Q: The target is a bacterial MmcQ/YjbR family DNA-binding protein: MTPEAFRDLALSFPEAEAASHFDSADARVRNKIFASRIDQDIAVLKLTPEQQQMLCEAEPEIFEPVKNAWGAKGWTQFHSTRADNATATSALWMAWRNTAPKSLLKQHTQTEF

The starting binder is a nanobody, numbered sequentially along its chain: QVQLQESGGGLVQAGGSLRLSCTTSGFTEILDELSWFRQAPGEEREFVGRISLMVGLIRYADSVKGRFTISRDNAKNTFYLQMNSLKTEDTAVYYCAADNMEEVRSYWGQGTQVTVSS

A model of the two together, with the target as the first chain:
Amino acid sequence: MTPEAFRDLALSFPEAEAASHFDSADARVRNKIFASRIDQDIAVLKLTPEQQQMLCEAEPEIFEPVKNAWGAKGWTQFHSTRADNATATSALWMAWRNTAPKSLLKQHTQTEF
Amino acid sequence: QVQLQESGGGLVQAGGSLRLSCTTSGFTEILDELSWFRQAPGEEREFVGRISLMVGLIRYADSVKGRFTISRDNAKNTFYLQMNSLKTEDTAVYYCAADNMEEVRSYWGQGTQVTVSS
Repeated sequence: MTPEAFRDLALSFPEAEAASHFDSADARVRNKIFASRIDQDIAVLKLTPEQQQMLCEAEPEIFEPVKNAWGAKGWTQFHSTRADNATATSALWMAWRNTAPKSLLKQHTQTEF
Repeated sequence: QVQLQESGGGLVQAGGSLRLSCTTSGFTEILDELSWFRQAPGEEREFVGRISLMVGLIRYADSVKGRFTISRDNAKNTFYLQMNSLKTEDTAVYYCAADNMEEVRSYWGQGTQVTVSS
């Protein structure tokens, strides 16, 4: 998907807001970042270590751990140009849920399991 | 607490070169990005360039591409801006900045003056 489509998708989640400082690519919920675009085709997502392992094993062309201690916390590189909308939506939903406060989580569930 | 200190500013003739340094101290392992900004008198603060510490990618403003180079010395906790082919339009106070993505917090140096004379 395009960098603009990824940005628009990241901002479509409940109460998602852009960080609008100069060259901004951050998506925040209640002022905490769940996704950030680092380059045109590379974003970082706030995933858990378990989610990171699962996605990197399932889709190694799309997902790669961030380097160093950030990666050990679960932050994961996402190659947006290699992903379709469904893959991006699923990953962004995970990141949003890891970041949003409990009260907001209760109001919003992803559709049917 | 994170602290930033710039150095290396000064007076230089057009076409000359200058290297700025930014030394980071405190809890530097919490930082995810280092950036250079500049501000000329009466103008808004302008992005110059940055390096992502998470992925190692460097990006520059169009106005400085090909003339300015960002580099790092991890052992010294020092972040550099090499400025070549300087123009009078590059005259500004240059600021080092660092971000903590998880706390959504930015840290700023006090700035260093760069003056490019014709």

Where do they meet?

A: The site includes the target's H21, F22 and D23, strand residues such as I33, I38 and W75, and W70 on a helix. The binder's CDR1 lies against W70, CDR2 stretches from D23 across I38 to both tryptophans, and CDR3 covers I33 and W75. All structures and binding outcomes here are computed predictions, not measurements.

Q: Each round builds on the best design so far, the incumbent. Does S52Y make a better or a worse binder?

A: A worse one, by prediction. S52 in CDR2 only grazes target I38, and the tyrosine variant has no reliable pose. There may be too little room for a ring.

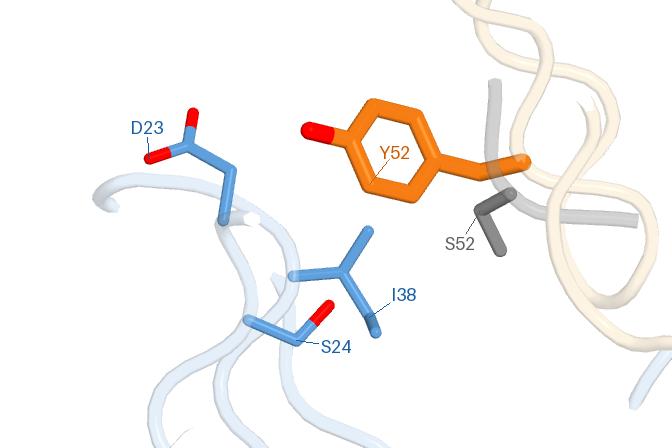
S52Y near target D23, S24 and I38, with the old side chain gray, the new one orange and target residues blue. Throughout, dashed lines are the polar contacts of just the one model drawn; the description keeps to bonds found in a majority of the models.

Q: Rate V55E: helps, hurts, or neutral?

A: It hurts predicted binding. V55 in CDR2 rests against target I38 and Q77. The variant cannot be placed with confidence, plausibly because a charge is costly to bury beside isoleucine.

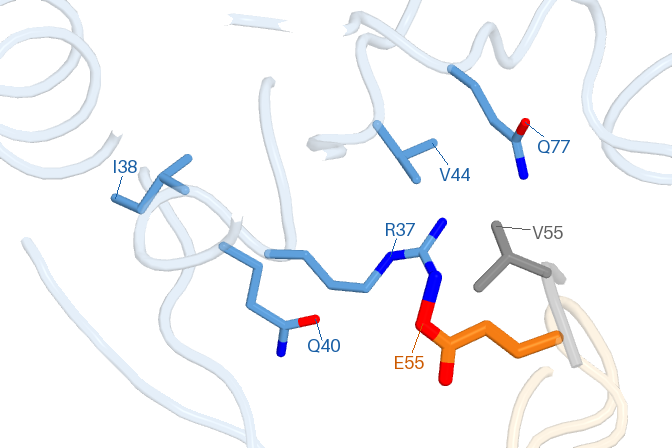
V55E with target R37, I38, V44 and Q77.

Q: Should I worry about what R50W does to binding?

A: Yes, binding is predicted to worsen, so the start remains the incumbent. R50 in CDR2 lightly brushes target D23 and I38. Tryptophan yields no trustworthy pose, and a flexible, positive side chain may simply be a better neighbor for that aspartate.

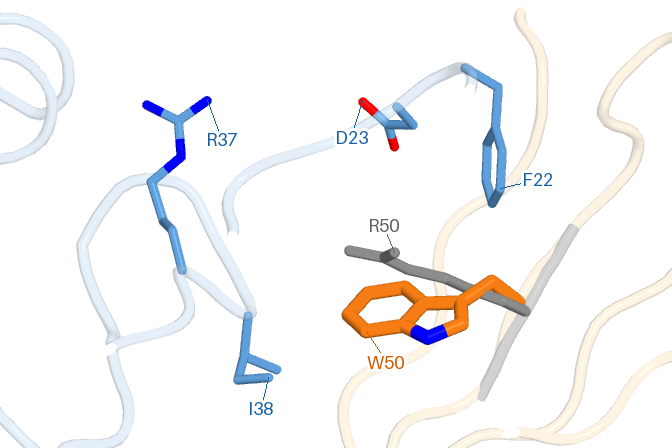
R50W laid onto the earlier design's pose, near target F22, D23, R37 and I38.

Q: Would skipping L57I mean missing a better binder?

A: Yes, it is predicted to bind better and becomes the incumbent. Both side chains at this CDR2 position lean on target D39. Elsewhere, binder M101 trades target S36 and V44 for H21 and W70. The interface may settle differently, but the local contact does not explain the gain.

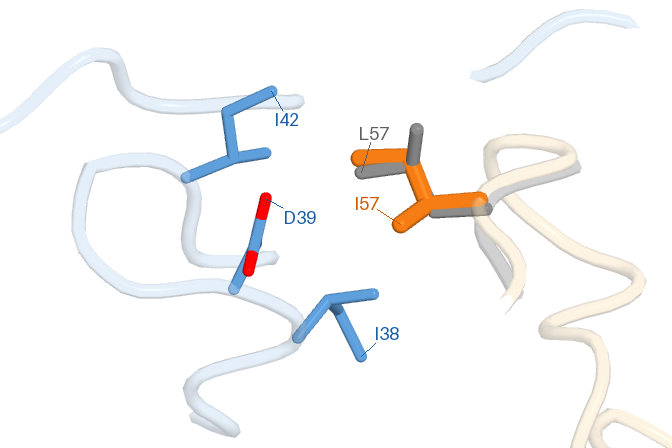
L57I beside target I38, D39 and I42.

Q: Is the binder better or worse with R50F/A98Q?

A: Far worse in the prediction. In the incumbent, R50 now makes a salt bridge to target D23 and a hydrogen bond to the backbone of target I38, while A98 in CDR3 just skims target F22. No dependable pose emerges. Phenylalanine cannot supply arginine's polar bonds, though either change could be responsible.

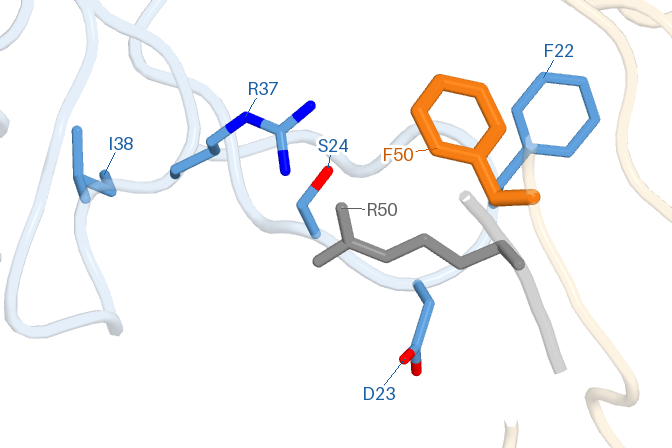
R50F among target F22, D23, S24 and I38.

Q: How does S52W rate?

A: It hurts badly, as modelled. Serine's glancing contact with target I38 gives way to a complex too uncertain to interpret. Tyrosine and tryptophan both losing suggests that this position needs to stay small.

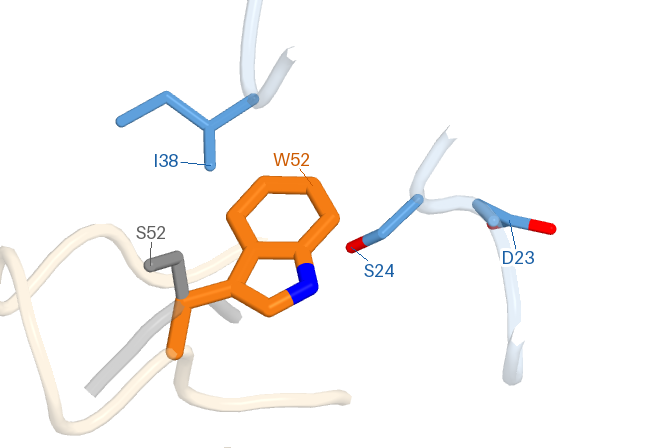
S52W near target D23, S24 and I38.

Q: Is A97M any cause for concern?

A: Yes, weaker binding is expected. At the base of CDR3, methionine touches target F22 just as alanine does, but binder E33 and S35 lose that ring, and binder D32 loses its hydrogen bond to target H21. The longer side chain may push CDR1 away.

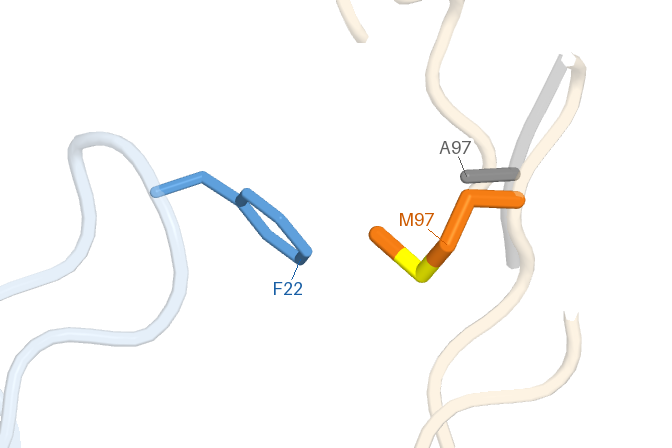
A97M against target F22.

Q: If I leave out E29L/A98Y, do I miss a better binder?

A: No, predicted binding falls steeply. E29 in CDR1 has only marginal contact with target W70, as A98 does with target F22, and the variant's placement is unresolved. Both losing pairs that alter A98 enlarge it, which hints at crowding without isolating the cause.

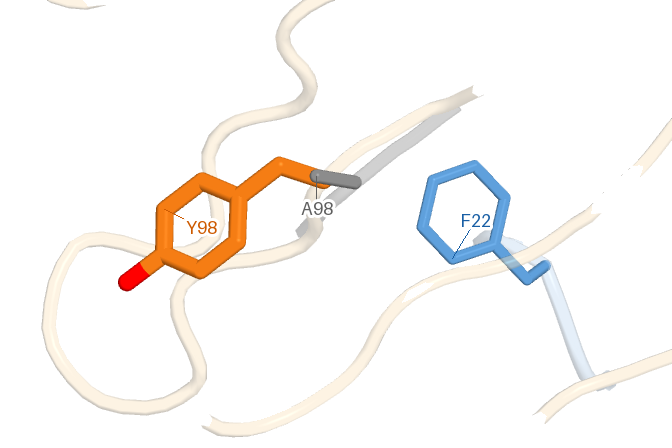
A98Y near target F22.

Q: Does V55Q give a better or a worse binder?

A: A much worse one, by prediction. Valine's fit against target I38 and Q77 is replaced by no credible pose. Since glutamine is uncharged, the trouble it shares with glutamate is probably polarity or length.

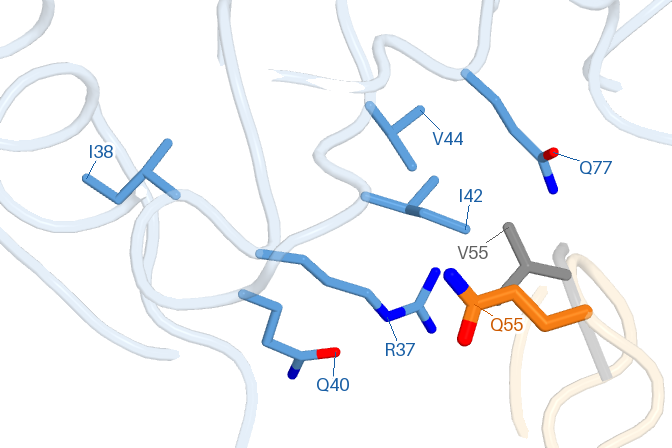
V55Q with target I38, I42, V44 and Q77.

Q: Rate D32T/M101I.

A: It helps predicted binding, and both changes join L57I in the incumbent. In CDR1, T32 stays against target W70 but lacks aspartate's hydrogen bond to target H21. In CDR3, I101 keeps target I33 and W75 while giving up H21 and W70.

Binder R50 gains a hydrogen bond to target S24, and binder V55 and N100 reach target I42 and W70, respectively. Binder L31 loses its backbone hydrogen bond to W70, and binder E33 and R50 lose their packing against target F22 and D23. Compact, branched side chains may seat the loops better, but neither change can take the credit alone.

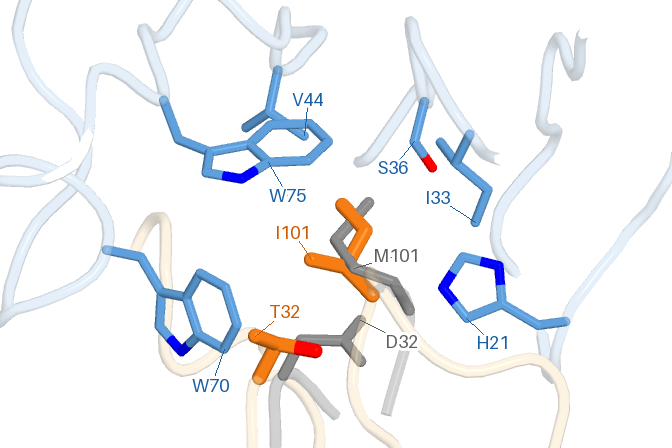
D32T/M101I with target H21, I33, W70 and W75.

Q: Should I worry about V55E on this incumbent?

A: Yes, computed binding drops sharply. V55 now nestles among target I38, I42 and Q77, and glutamate again leaves the pose uncertain. This largely greasy patch appears to need a nonpolar partner.

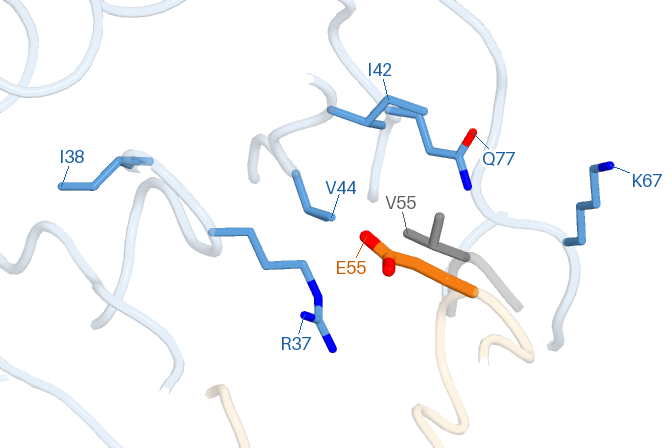
V55E with target I38, I42, K67 and Q77.

Q: Would passing over R59I cost me a better binder?

A: No, it is predicted to bind about the same, so the incumbent stays. This CDR2 residue swaps a salt bridge with target D23 for packing against target D39. Binder I57 also reaches target I38, while binder R50 loses its bond to target S24. The gains and losses may cancel.

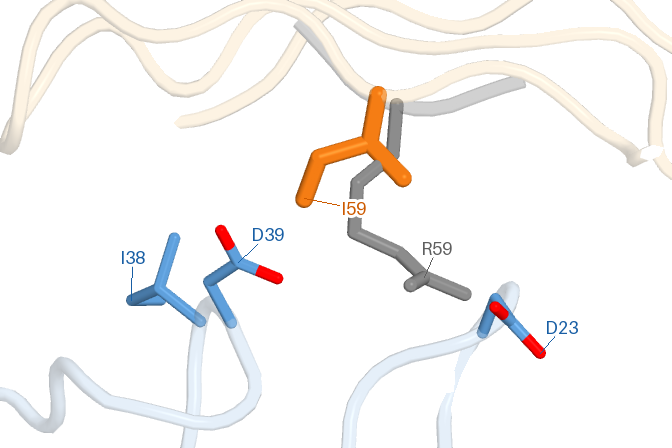
R59I near target D23, I38 and D39.

Q: Better or worse with D99F?

A: Far better in the prediction, and it is carried forward. D99 in CDR3 lies against target H21 and F22, and phenylalanine keeps both while adding target I33. An aromatic ring likely suits these rings and the isoleucine better than a carboxylate, which pays a price for shedding water.

Binder S52 and I57 also close onto target I38, and binder R59 adds a hydrogen bond to the backbone of target D23. Binder V55 and N100 let go of target I42 and W70.

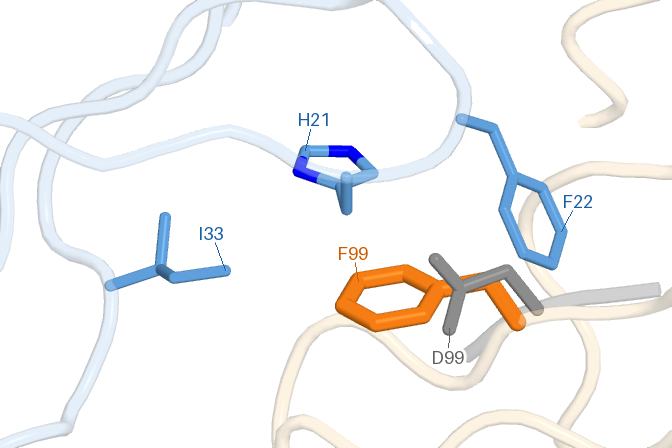
D99F among target H21, F22 and I33.

Q: Does R59W help, hurt, or do neither?

A: It hurts, as modelled. Tryptophan lies against target D39, giving up the salt bridge and backbone hydrogen bond to target D23. Isoleucine is tolerated on the earlier incumbent without that salt bridge, so the ring's bulk or the loss of the newer hydrogen bond may be the difference.

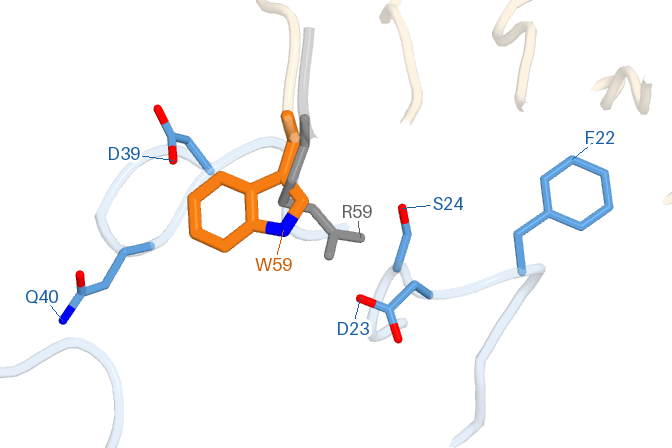
R59W near target F22, D23 and D39.

Q: Is there reason to worry about M54W/V104M?

A: Yes, binding is predicted to be far weaker. M54 in CDR2 touches target V66, W70 and W75. Tryptophan keeps these, adding target V44 and a backbone-to-backbone hydrogen bond with target K67. In CDR3, M104 retains valine's contact with target I33 and adds R28. However, binder S52 and I57 come off target I38. Extra bulk may unseat CDR2 despite the added contacts, though the two changes cannot be separated.

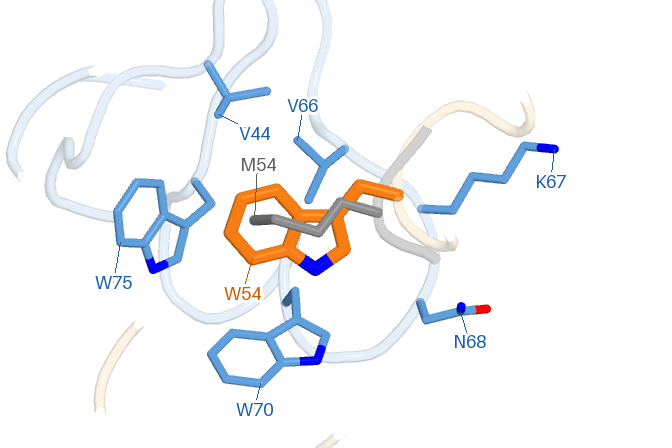
M54W with target V44, V66, K67, W70 and W75.

Q: If I set aside E33D/I101L, am I missing a better binder?

A: No, predicted binding is comparable and the incumbent stands. Binder D33 in CDR1 keeps glutamate's hydrogen bond to target H21 and adds contact with F22. Like isoleucine, L101 sits against target I33 and W75.

Binder R59 and E102 gain salt bridges to target D39 and K73, but R59 also nears the like-charged target R37 and loses its bond to the D23 backbone. Binder I57 and S106 leave target I38 and F22. These shifts seem to balance.

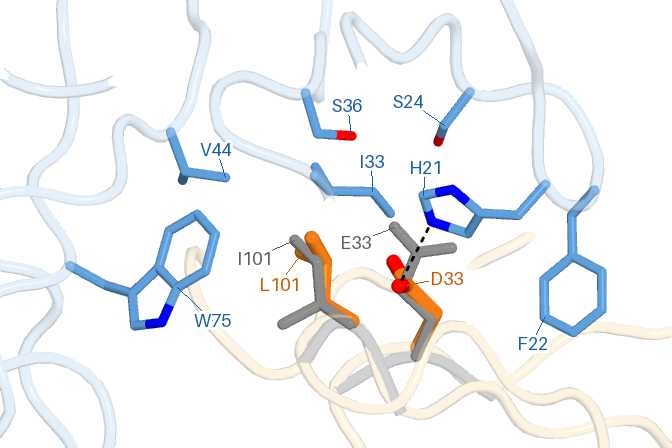
E33D/I101L with target H21, F22, I33 and W75.

Q: Does T32V/A97R make the binder better or worse?

A: Much worse, by prediction. Position 32 still meets target W70, and position 97 still meets target F22. Yet binder S35 loses F22, binder S52 loses target I38, and binder L53 loses its backbone hydrogen bond to target N68. The resemblance to A97M suggests crowding at 97, but T32V may contribute.

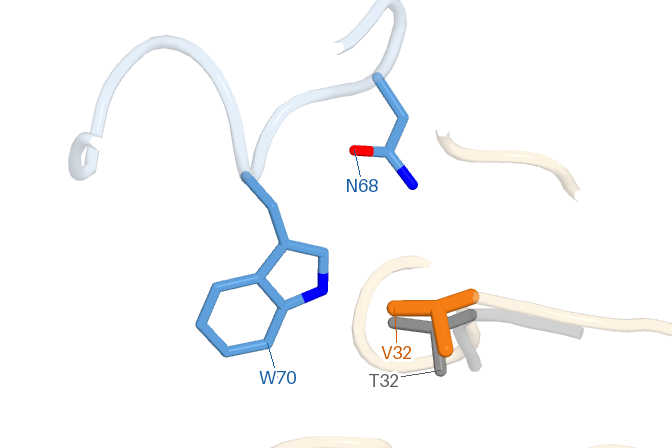
T32V near target N68 and W70.

Q: Which design is best overall?

A: The one carrying D32T/L57I/D99F/M101I, with a confidently modelled interface and far better predicted binding than the start: QVQLQESGGGLVQAGGSLRLSCTTSGFTEILTELSWFRQAPGEEREFVGRISLMVGIIRYADSVKGRFTISRDNAKNTFYLQMNSLKTEDTAVYYCAAFNIEEVRSYWGQGTQVTVSS

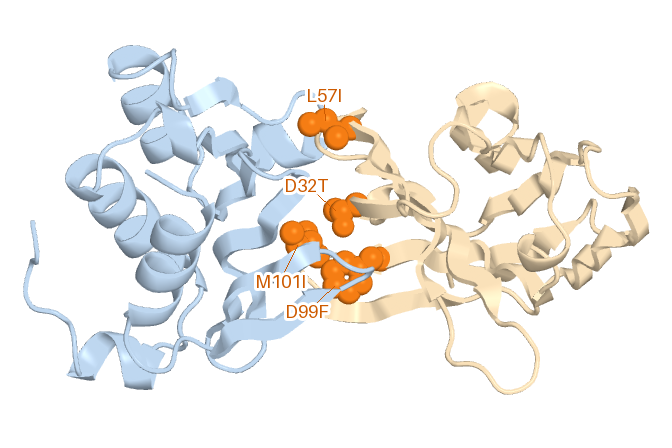
The whole final complex, with the target pale blue, the binder pale orange and the side chains that differ from the start as orange spheres.

Q: What does this target want from a binder?

A: The predictions favor hydrophobic packing supported by polar bonds. An aromatic at binder position 99 suits target H21, F22 and I33, with binder S35, F37, A97, S106 and W108 also surrounding F22. Aliphatic side chains at binder 101 and 104 cover target I33. Binder T32, M54 and E102 meet target W70, with M54, I101 and E102 against W75. Branched, nonpolar V55 and I57 on the binder suit target I38.

For polar bonds, the favored design sets binder E33 against target H21, E102 against target W75, and R50 against target S24 and the I38 backbone. Binder R59 pairs with target D23, though isoleucine does about as well in an earlier background.

The predictions disfavor glutamate or glutamine at binder 55, large rings at 50, 52 and 59, and longer side chains at 97. Extra bulk at 54, 98 and 104 is also suspect, but that evidence comes only from paired changes.